The target is 5-hydroxymethyl-dUMP N-hydrolase: MKVYFCGSIRGGRDDAELYHRMVAKLQSFATVLTEHVGRRELGDTGEHVTQGDRFIHDRDVDWLRQSDVVVAEVTQPSLGVGYELGRAVDMKKKVLCLFRPSSGRRLSAMIRGADNGDSFVVRDYCQDEIEQVLEDFFSNQK

The starting antibody Fv, numbered sequentially along each chain, is: VH: QVQLVQSGAEVKKPGASVKVSCKAFGYTFTGYAIHWVRQAPGQGLEWVGWIVIYIDLTRYAQKFQGRVTMTRDTSISTAYMELSRLRSDDTAVYYCARMKAGKSSGLDSWGQGTMVTVSS VL: DIQMTQSPSSVSASVGDRVTIACQASQYIYKYLNWYQQRPGKAPQLLIYAASRLQSGVPSRFSGSGSGTDFTLTINSLQPEDFATYYCQQDYSSSYTFGGGTKLEIK

Predicted starting complex, target first:
Amino acid sequence: MKVYFCGSIRGGRDDAELYHRMVAKLQSFATVLTEHVGRRELGDTGEHVTQGDRFIHDRDVDWLRQSDVVVAEVTQPSLGVGYELGRAVDMKKKVLCLFRPSSGRRLSAMIRGADNGDSFVVRDYCQDEIEQVLEDFFSNQK
Amino acid sequence: QVQLVQSGAEVKKPGASVKVSCKAFGYTFTGYAIHWVRQAPGQGLEWVGWIVIYIDLTRYAQKFQGRVTMTRDTSISTAYMELSRLRSDDTAVYYCARMKAGKSSGLDSWGQGTMVTVSS
Amino acid sequence: DIQMTQSPSSVSASVGDRVTIACQASQYIYKYLNWYQQRPGKAPQLLIYAASRLQSGVPSRFSGSGSGTDFTLTINSLQPEDFATYYCQQDYSSSYTFGGGTKLEIK
Repeated sequence: MKVYFCGSIRGGRDDAELYHRMVAKLQSFATVLTEHVGRRELGDTGEHVTQGDRFIHDRDVDWLRQSDVVVAEVTQPSLGVGYELGRAVDMKKKVLCLFRPSSGRRLSAMIRGADNGDSFVVRDYCQDEIEQVLEDFFSNQK
Repeated sequence: QVQLVQSGAEVKKPGASVKVSCKAFGYTFTGYAIHWVRQAPGQGLEWVGWIVIYIDLTRYAQKFQGRVTMTRDTSISTAYMELSRLRSDDTAVYYCARMKAGKSSGLDSWGQGTMVTVSS
Repeated sequence: DIQMTQSPSSVSASVGDRVTIACQASQYIYKYLNWYQQRPGKAPQLLIYAASRLQSGVPSRFSGSGSGTDFTLTINSLQPEDFATYYCQQDYSSSYTFGGGTKLEIK
């Protein structure tokens, strides 16, 4: 099973730790194509230092196409995550969006309004719930 | 010590169904996916599908979509493959094999195979 | 689906020879490539995973190389037990596919 995980790489070190935990939990039952997003050593510029924009785009779109499920952390606004979610919906992928209300942010209506409880699910979470929220979502996929 | 033991050979008529079992020994069954792979006489390996044991999630090769069902029973560490509306070209040895769920680490243990013969 | 093309379809060699088997993917698959050995009448066995990682218990005369679309299995100093059929397999997509196989025969 393949999972595409995405989240803002510009959200700072607190988000990087949460992404690490999310990717680690997903790896207990799936191959995460985007596992590098969970690595703590990835800097603010991400991969752009070592790869060109066309390569990153074409790889990530193909990874989306190959994935069974897309998991997005959507607390920190990101044009990249929004684009990935739009492509995932068009490809008919199952999508889980994770939003952290304790951030004080308001999730975009374009994302929250897409929640249909089936193919596109928006779930609010607290930091201590990460592993359980992921387990609950994937255990209910039939 | 790791072992996958499959059910015995089957002879079926066209249009029937077959259900092959694969019992796991010597490892944590829920930590893996089970893949089913078939081999027609004198032919190569053909992937049929997988089931992730922990979350009971399946994917099937397009060619088998609608005719194959993969299930598992974690209480007896057993995976199953059921193939319906059998045709003569479904005659093959059917293997189960495991792959660690969190890694692309190959099919590192295989069952002995189950010969399924479909004859008219 | 990602098509996997193996070459040659068969090869004849002698004990002690070095043999290379090629596998080509129809698209970029990074290092998501595995190699299997199948002796006559037996189930396949994993040799190499992630293009180049040797499975536990596999002799060091086996090695794998490549990334992207072009991959190679190399067997140094062939032994009698190495005469078998070899399959590559991609695990990049969720619809896994095997190559057509390469039969290694004794000369």

All structures and binding effects here are computed rather than measured.

How would you describe the impact of mutating heavy tyrosine 54 to asparagine? Negative, the prediction says, relative to the starting design, which is our reference until something beats it. Neither version settles into a reliable pose, so contacts cannot explain the result. Chemically, this spot in CDR-H2 trades a broad aromatic ring for a short amide.

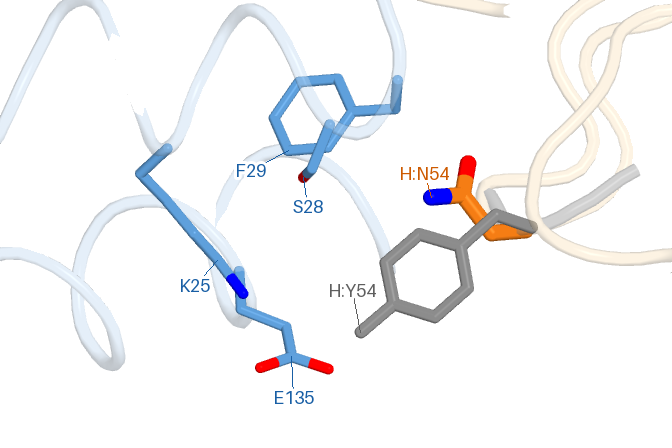
Heavy tyrosine 54 (old side chain, gray) to asparagine (new, orange), with target Lys25, Ser28, Phe29 and Glu135 in blue. In every panel, a dashed line is a polar contact in that particular model; the description keeps to bonds found in a majority of the models.

What should we expect from heavy aspartate 56 to glutamate plus heavy glycine 102 to histidine? Binding is predicted to be impaired relative to the reference. The mutant lengthens an acid in CDR-H2 and puts a ring into CDR-H3. Its pose is uncertain, and neither mutation can be blamed alone.

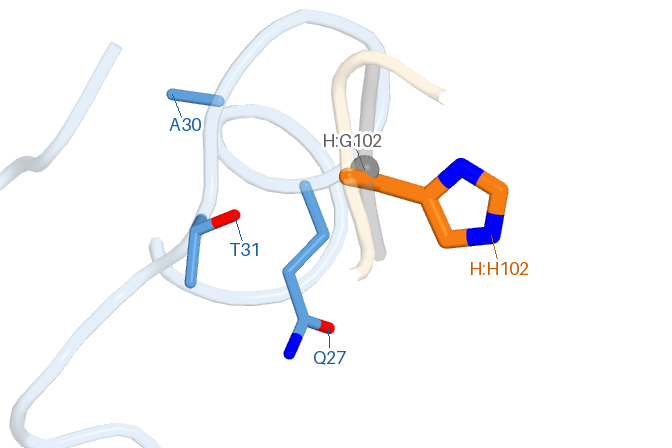
Heavy glycine 102 to histidine, with target Gln27, Ala30 and Thr31.

So if I mutate light aspartate 91 to arginine, does binding go down? Yes, it is predicted to drop. This reverses a charge in CDR-L3 and adds bulk. Either could matter, but there is no dependable structure to tell us.

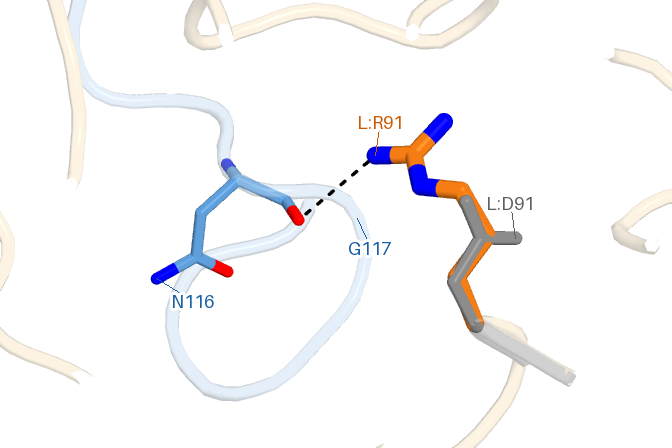
Light aspartate 91 to arginine, with the reference overlaid on the mutant's pose by target Asn116 and Gly117.

Is the effect on affinity of heavy serine 104 to tyrosine plus light tyrosine 32 to serine positive, negative, or null? Negative, as computed. CDR-H3 gains an aromatic ring while CDR-L1 loses one. The docking stays ambiguous, and the two effects cannot be separated.

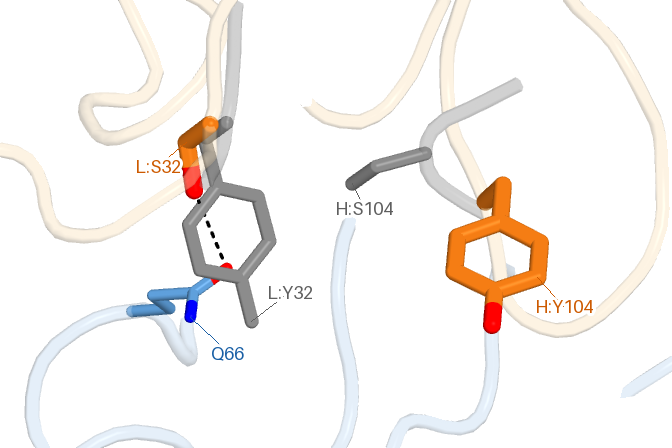
Light tyrosine 32 to serine and heavy serine 104 to tyrosine, with the reference overlaid on the mutant's pose by target Gln66.

Can you tell me how binding shifts, if at all, with heavy tyrosine 54 to glycine? It is predicted to shift downward. No clear pose emerges, but glycine removes the side chain and can loosen CDR-H2. Like asparagine, it may suffer for lacking the ring.

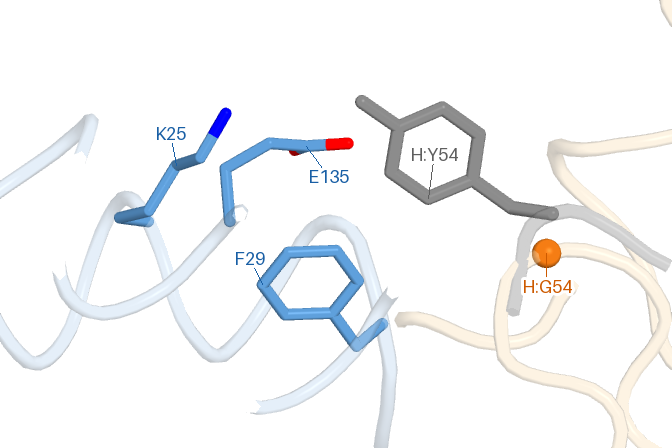
Heavy tyrosine 54 to glycine, with target Lys25, Phe29 and Glu135.

If heavy glycine 102 went to leucine, would the complex be more or less stable? Less stable, by prediction. The placement is unresolved, though a bulky side chain could crowd CDR-H3 or restrict a bend that glycine allows.

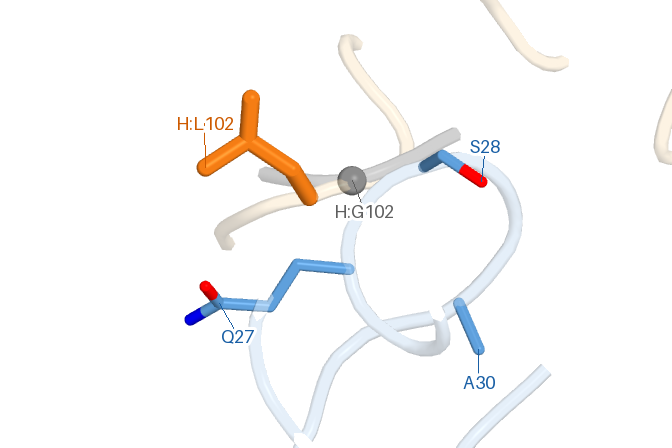
Heavy glycine 102 to leucine, with target Gln27, Ser28 and Ala30.

What is the impact of heavy arginine 59 to asparagine? The expected impact is negative. Neither mutant nor reference docks convincingly. In versions of this antibody that do, this CDR-H2 arginine forms a salt bridge with target Asp68, which a neutral asparagine could not replace.

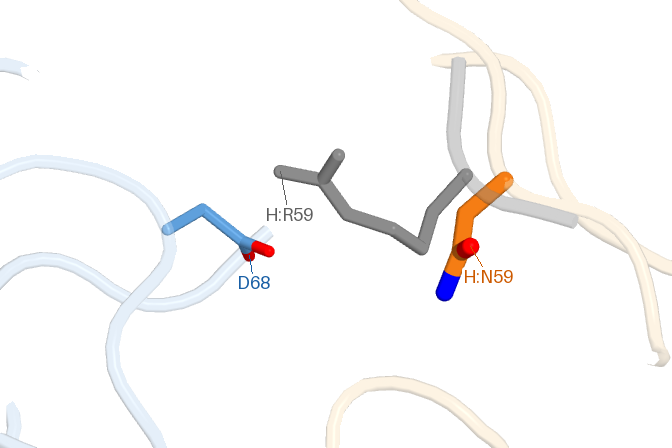
Heavy arginine 59 to asparagine, with target Asp68.

How does a mutant with light tyrosine 92 to arginine and light tyrosine 96 to arginine compare with the reference? Its predicted binding is impaired. Two aromatic rings in CDR-L3 become positive charges. Lost packing or charge repulsion could be responsible, but there are no trustworthy contacts to check.

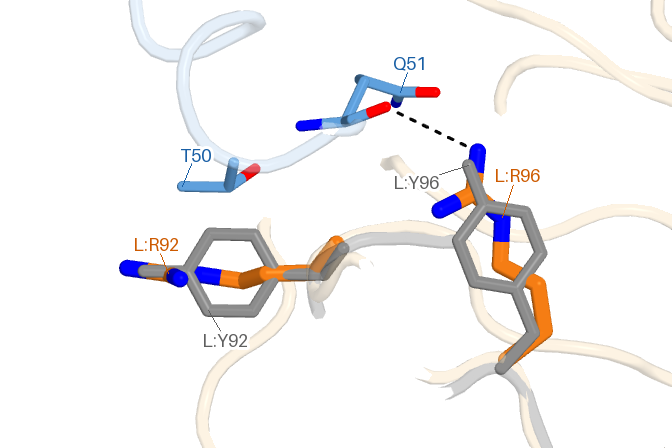
Light tyrosines 92 and 96 to arginine, with the reference overlaid on the mutant's pose by target Thr50 and Gln51.

If I introduce heavy tyrosine 54 to threonine and light tyrosine 30 to arginine, does binding go down? Yes, computed binding drops, and the pose remains unsettled. In better-defined complexes, heavy Tyr54 lies against target Phe29, while light Tyr30 in CDR-L1 meets target Phe55 and Arg59. Losing either ring might hurt, and target Arg59 could repel the new arginine.

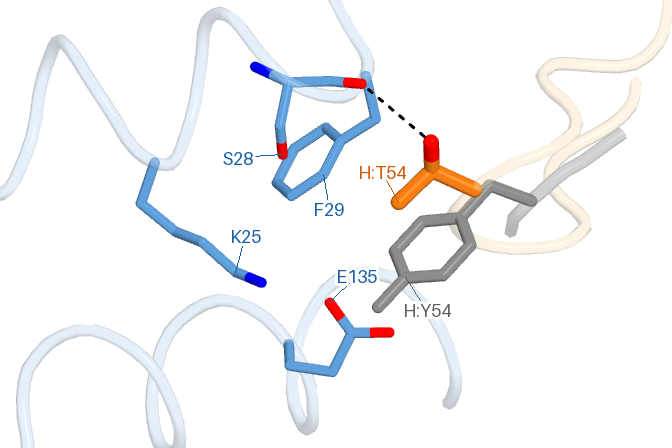
Heavy tyrosine 54 to threonine, with target Lys25, Ser28, Phe29 and Glu135.

Is heavy isoleucine 55 to aspartate positive, negative, or null for affinity? Negative, according to the prediction. This comparison offers no firm contacts. Where the antibody can be placed, this CDR-H2 isoleucine rests against target Phe29 and Phe138, a greasy patch that probably suits a carboxylate poorly.

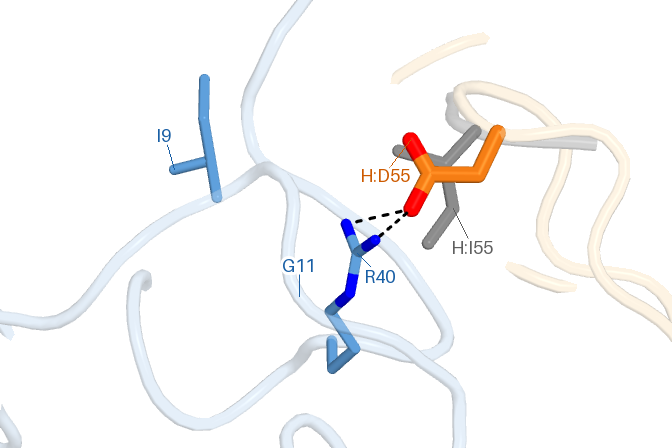
Heavy isoleucine 55 to aspartate, with the reference overlaid on the mutant's pose by target Ile9, Gly11 and Arg40.

How does binding shift, if at all, with heavy glycine 102 to valine? It is expected to shift downward, again without a clear pose. In well-placed relatives, this glycine's backbone hydrogen-bonds to the backbones of target Gln27 and Ala30. So close an approach may leave little room for valine, leucine or histidine.

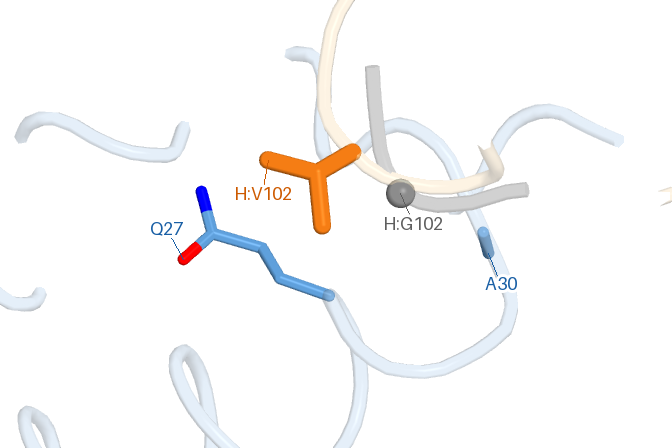
Heavy glycine 102 to valine, with target Gln27 and Ala30.

With heavy leucine 57 to glutamine and light serine 93 to phenylalanine, would the complex be more or less stable? Less stable, as modelled. CDR-H2 becomes more polar and CDR-L3 bulkier, but the uncertain structure does not show which matters. The starting design remains the reference.

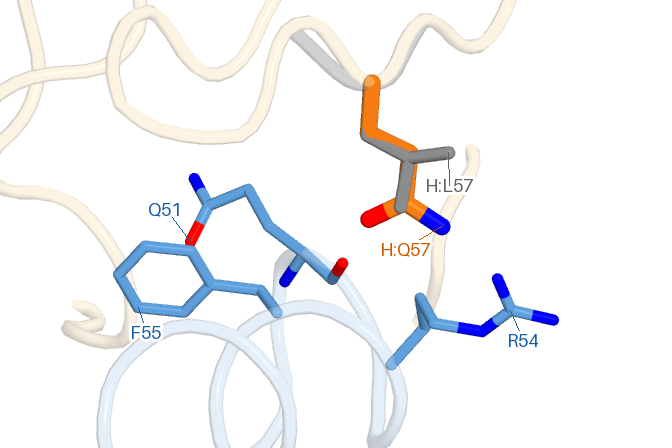
Heavy leucine 57 to glutamine, with the reference overlaid on the mutant's pose by target Gln51, Arg54 and Phe55.

How would you describe the impact of light tyrosine 92 to methionine? Strongly positive, the prediction says. The tyrosine version has no reliable pose, whereas this mutant settles with its CDR-L3 methionine against target Asp62, Trp63 and Gln66. A slim, flexible, hydrophobic side chain probably fits this helical surface better than a rigid ring. The mutant becomes the reference.

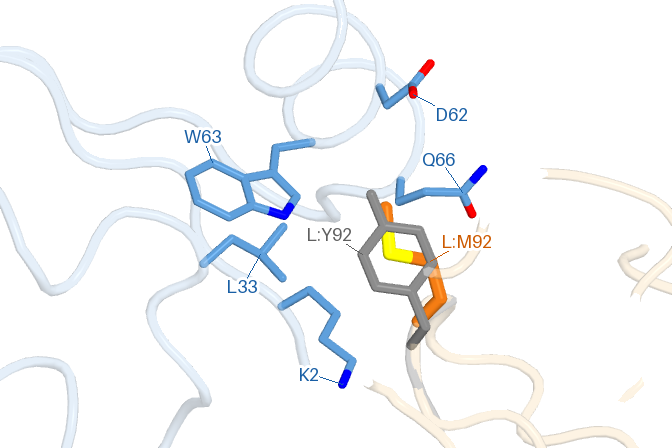
Light tyrosine 92 to methionine, with target Lys2, Leu33, Asp62, Trp63 and Gln66.

What should we expect from light aspartate 91 to serine? Predicted binding is severely impaired relative to the new reference. The aspartate holds target Lys2 through a salt bridge and a backbone hydrogen bond, and with serine the pose becomes uncertain again. Since arginine also fares worse here, the negative charge is probably what counts. Light Asp91 stays.

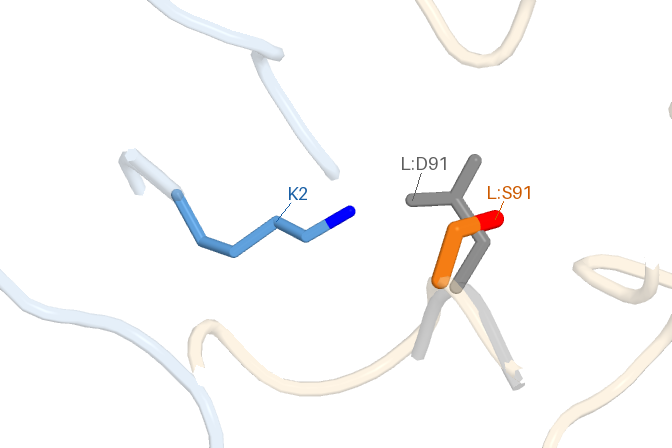
Light aspartate 91 to serine, with the mutant overlaid on the reference's pose by target Lys2.

So if I introduce heavy alanine 101 to asparagine and light tyrosine 32 to leucine, does binding go down? No, it is predicted to go up. In CDR-H3, the alanine rests on target Phe29. Asparagine keeps that contact, adds packing against target Ser28 and hydrogen-bonds to its backbone, a job well suited to an amide.

In CDR-L1, the tyrosine only grazes target Leu33 and Trp63, and leucine makes no lasting contact. Elsewhere, light Tyr96 gains a hydrogen bond to target Lys2. The new bonds may explain the gain, though neither mutation can take sole credit. Both join light Met92 in the reference.

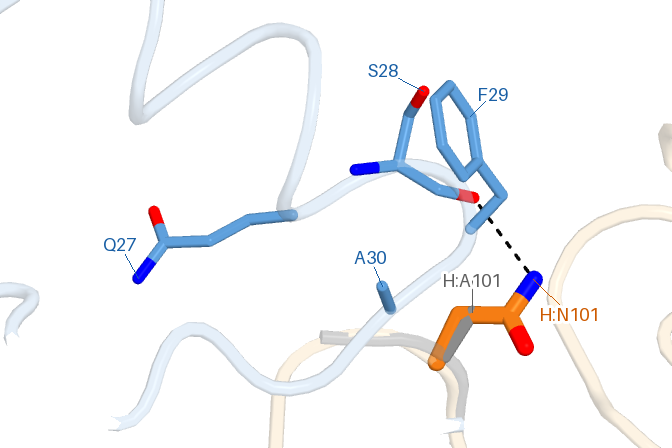
Heavy alanine 101 to asparagine, with target Gln27, Ser28, Phe29 and Ala30.

Is the effect of light methionine 92 to alanine on affinity positive, negative, or null? Negative, as computed. Methionine lies across target Asp62, Trp63 and Gln66, while alanine only brushes target Lys2 and Gln66. The bond between light Tyr96 and target Lys2 also disappears. Alanine seems too short to fill the space, so methionine stays.

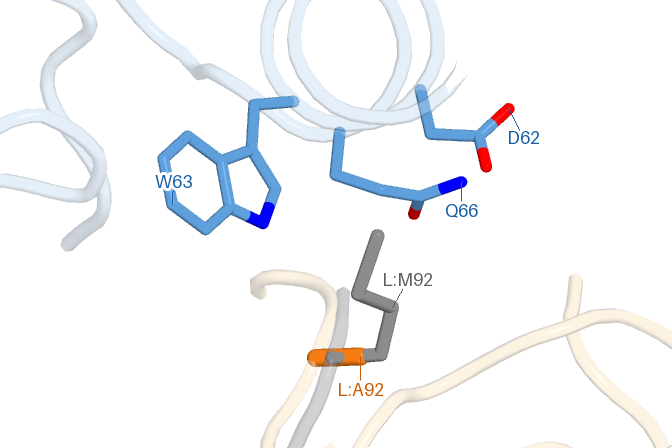
Light methionine 92 to alanine, with target Asp62, Trp63 and Gln66.

Can you tell me how binding shifts, if at all, with heavy lysine 103 to threonine? Predicted binding hardly shifts. This CDR-H3 position goes from a glancing contact with target Thr31 to a backbone hydrogen bond with it, but light Tyr96 loses its bond to target Lys2. The two changes may cancel, and the reference keeps its lysine.

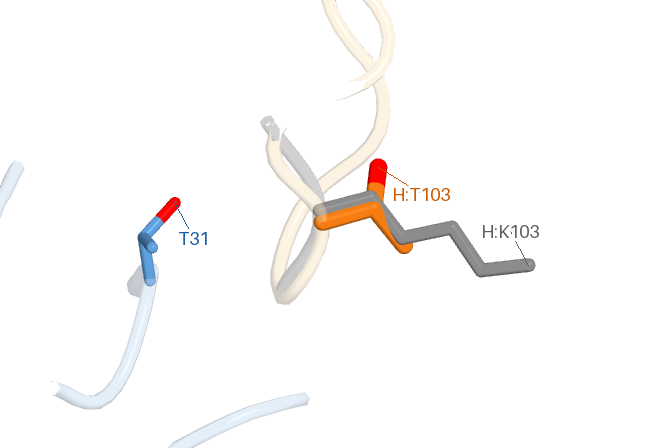
Heavy lysine 103 to threonine, with target Thr31.

The best design overall combines light tyrosine 92 to methionine, heavy alanine 101 to asparagine and light tyrosine 32 to leucine: VH: QVQLVQSGAEVKKPGASVKVSCKAFGYTFTGYAIHWVRQAPGQGLEWVGWIVIYIDLTRYAQKFQGRVTMTRDTSISTAYMELSRLRSDDTAVYYCARMKNGKSSGLDSWGQGTMVTVSS VL: DIQMTQSPSSVSASVGDRVTIACQASQYIYKLLNWYQQRPGKAPQLLIYAASRLQSGVPSRFSGSGSGTDFTLTINSLQPEDFATYYCQQDMSSSYTFGGGTKLEIK

It is predicted to bind far better than the start, with moderate confidence in the modelled interface.

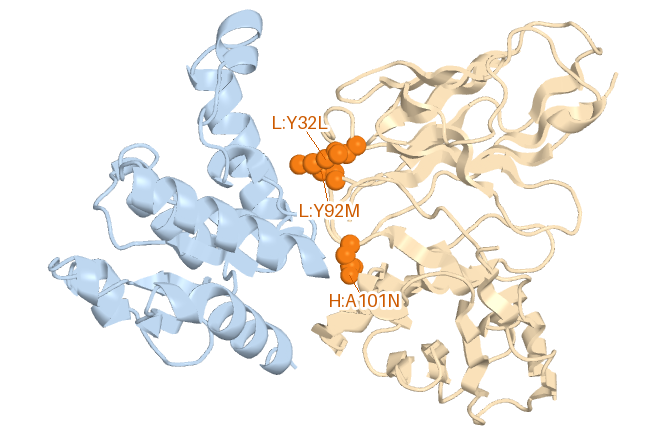
The whole final complex, with the target pale blue, the binder pale orange and the mutated side chains as orange spheres.

So what does this target want from a binder? On the light chain, the predictions favor an acid at 91 to pair with target Lys2, and a long, flexible hydrophobic side chain at 92 for the helix around target Trp63. Light Tyr30, Ser94 and Tyr96 add hydrogen bonds to target Asp62, Asp68 and Lys2, respectively.

On the heavy chain, they favor hydrophobic cover for target Phe29 from Val52, Tyr54 and Ile55, with the tyrosine also hydrogen-bonding to target Lys25 and Glu135. Heavy Trp50 and Leu57 cover target Met1, a positive charge at heavy 59 meets target Asp68, and glycine at heavy 102 lets the backbones pair. Heavy Asn101 is favored together with light Leu32.

The predictions argue against removing the charge at light 91 or heavy 59, putting a bulky ring or a tiny side chain at light 92, stripping the ring from heavy 54, placing an acid at heavy 55, or adding bulk at heavy 102.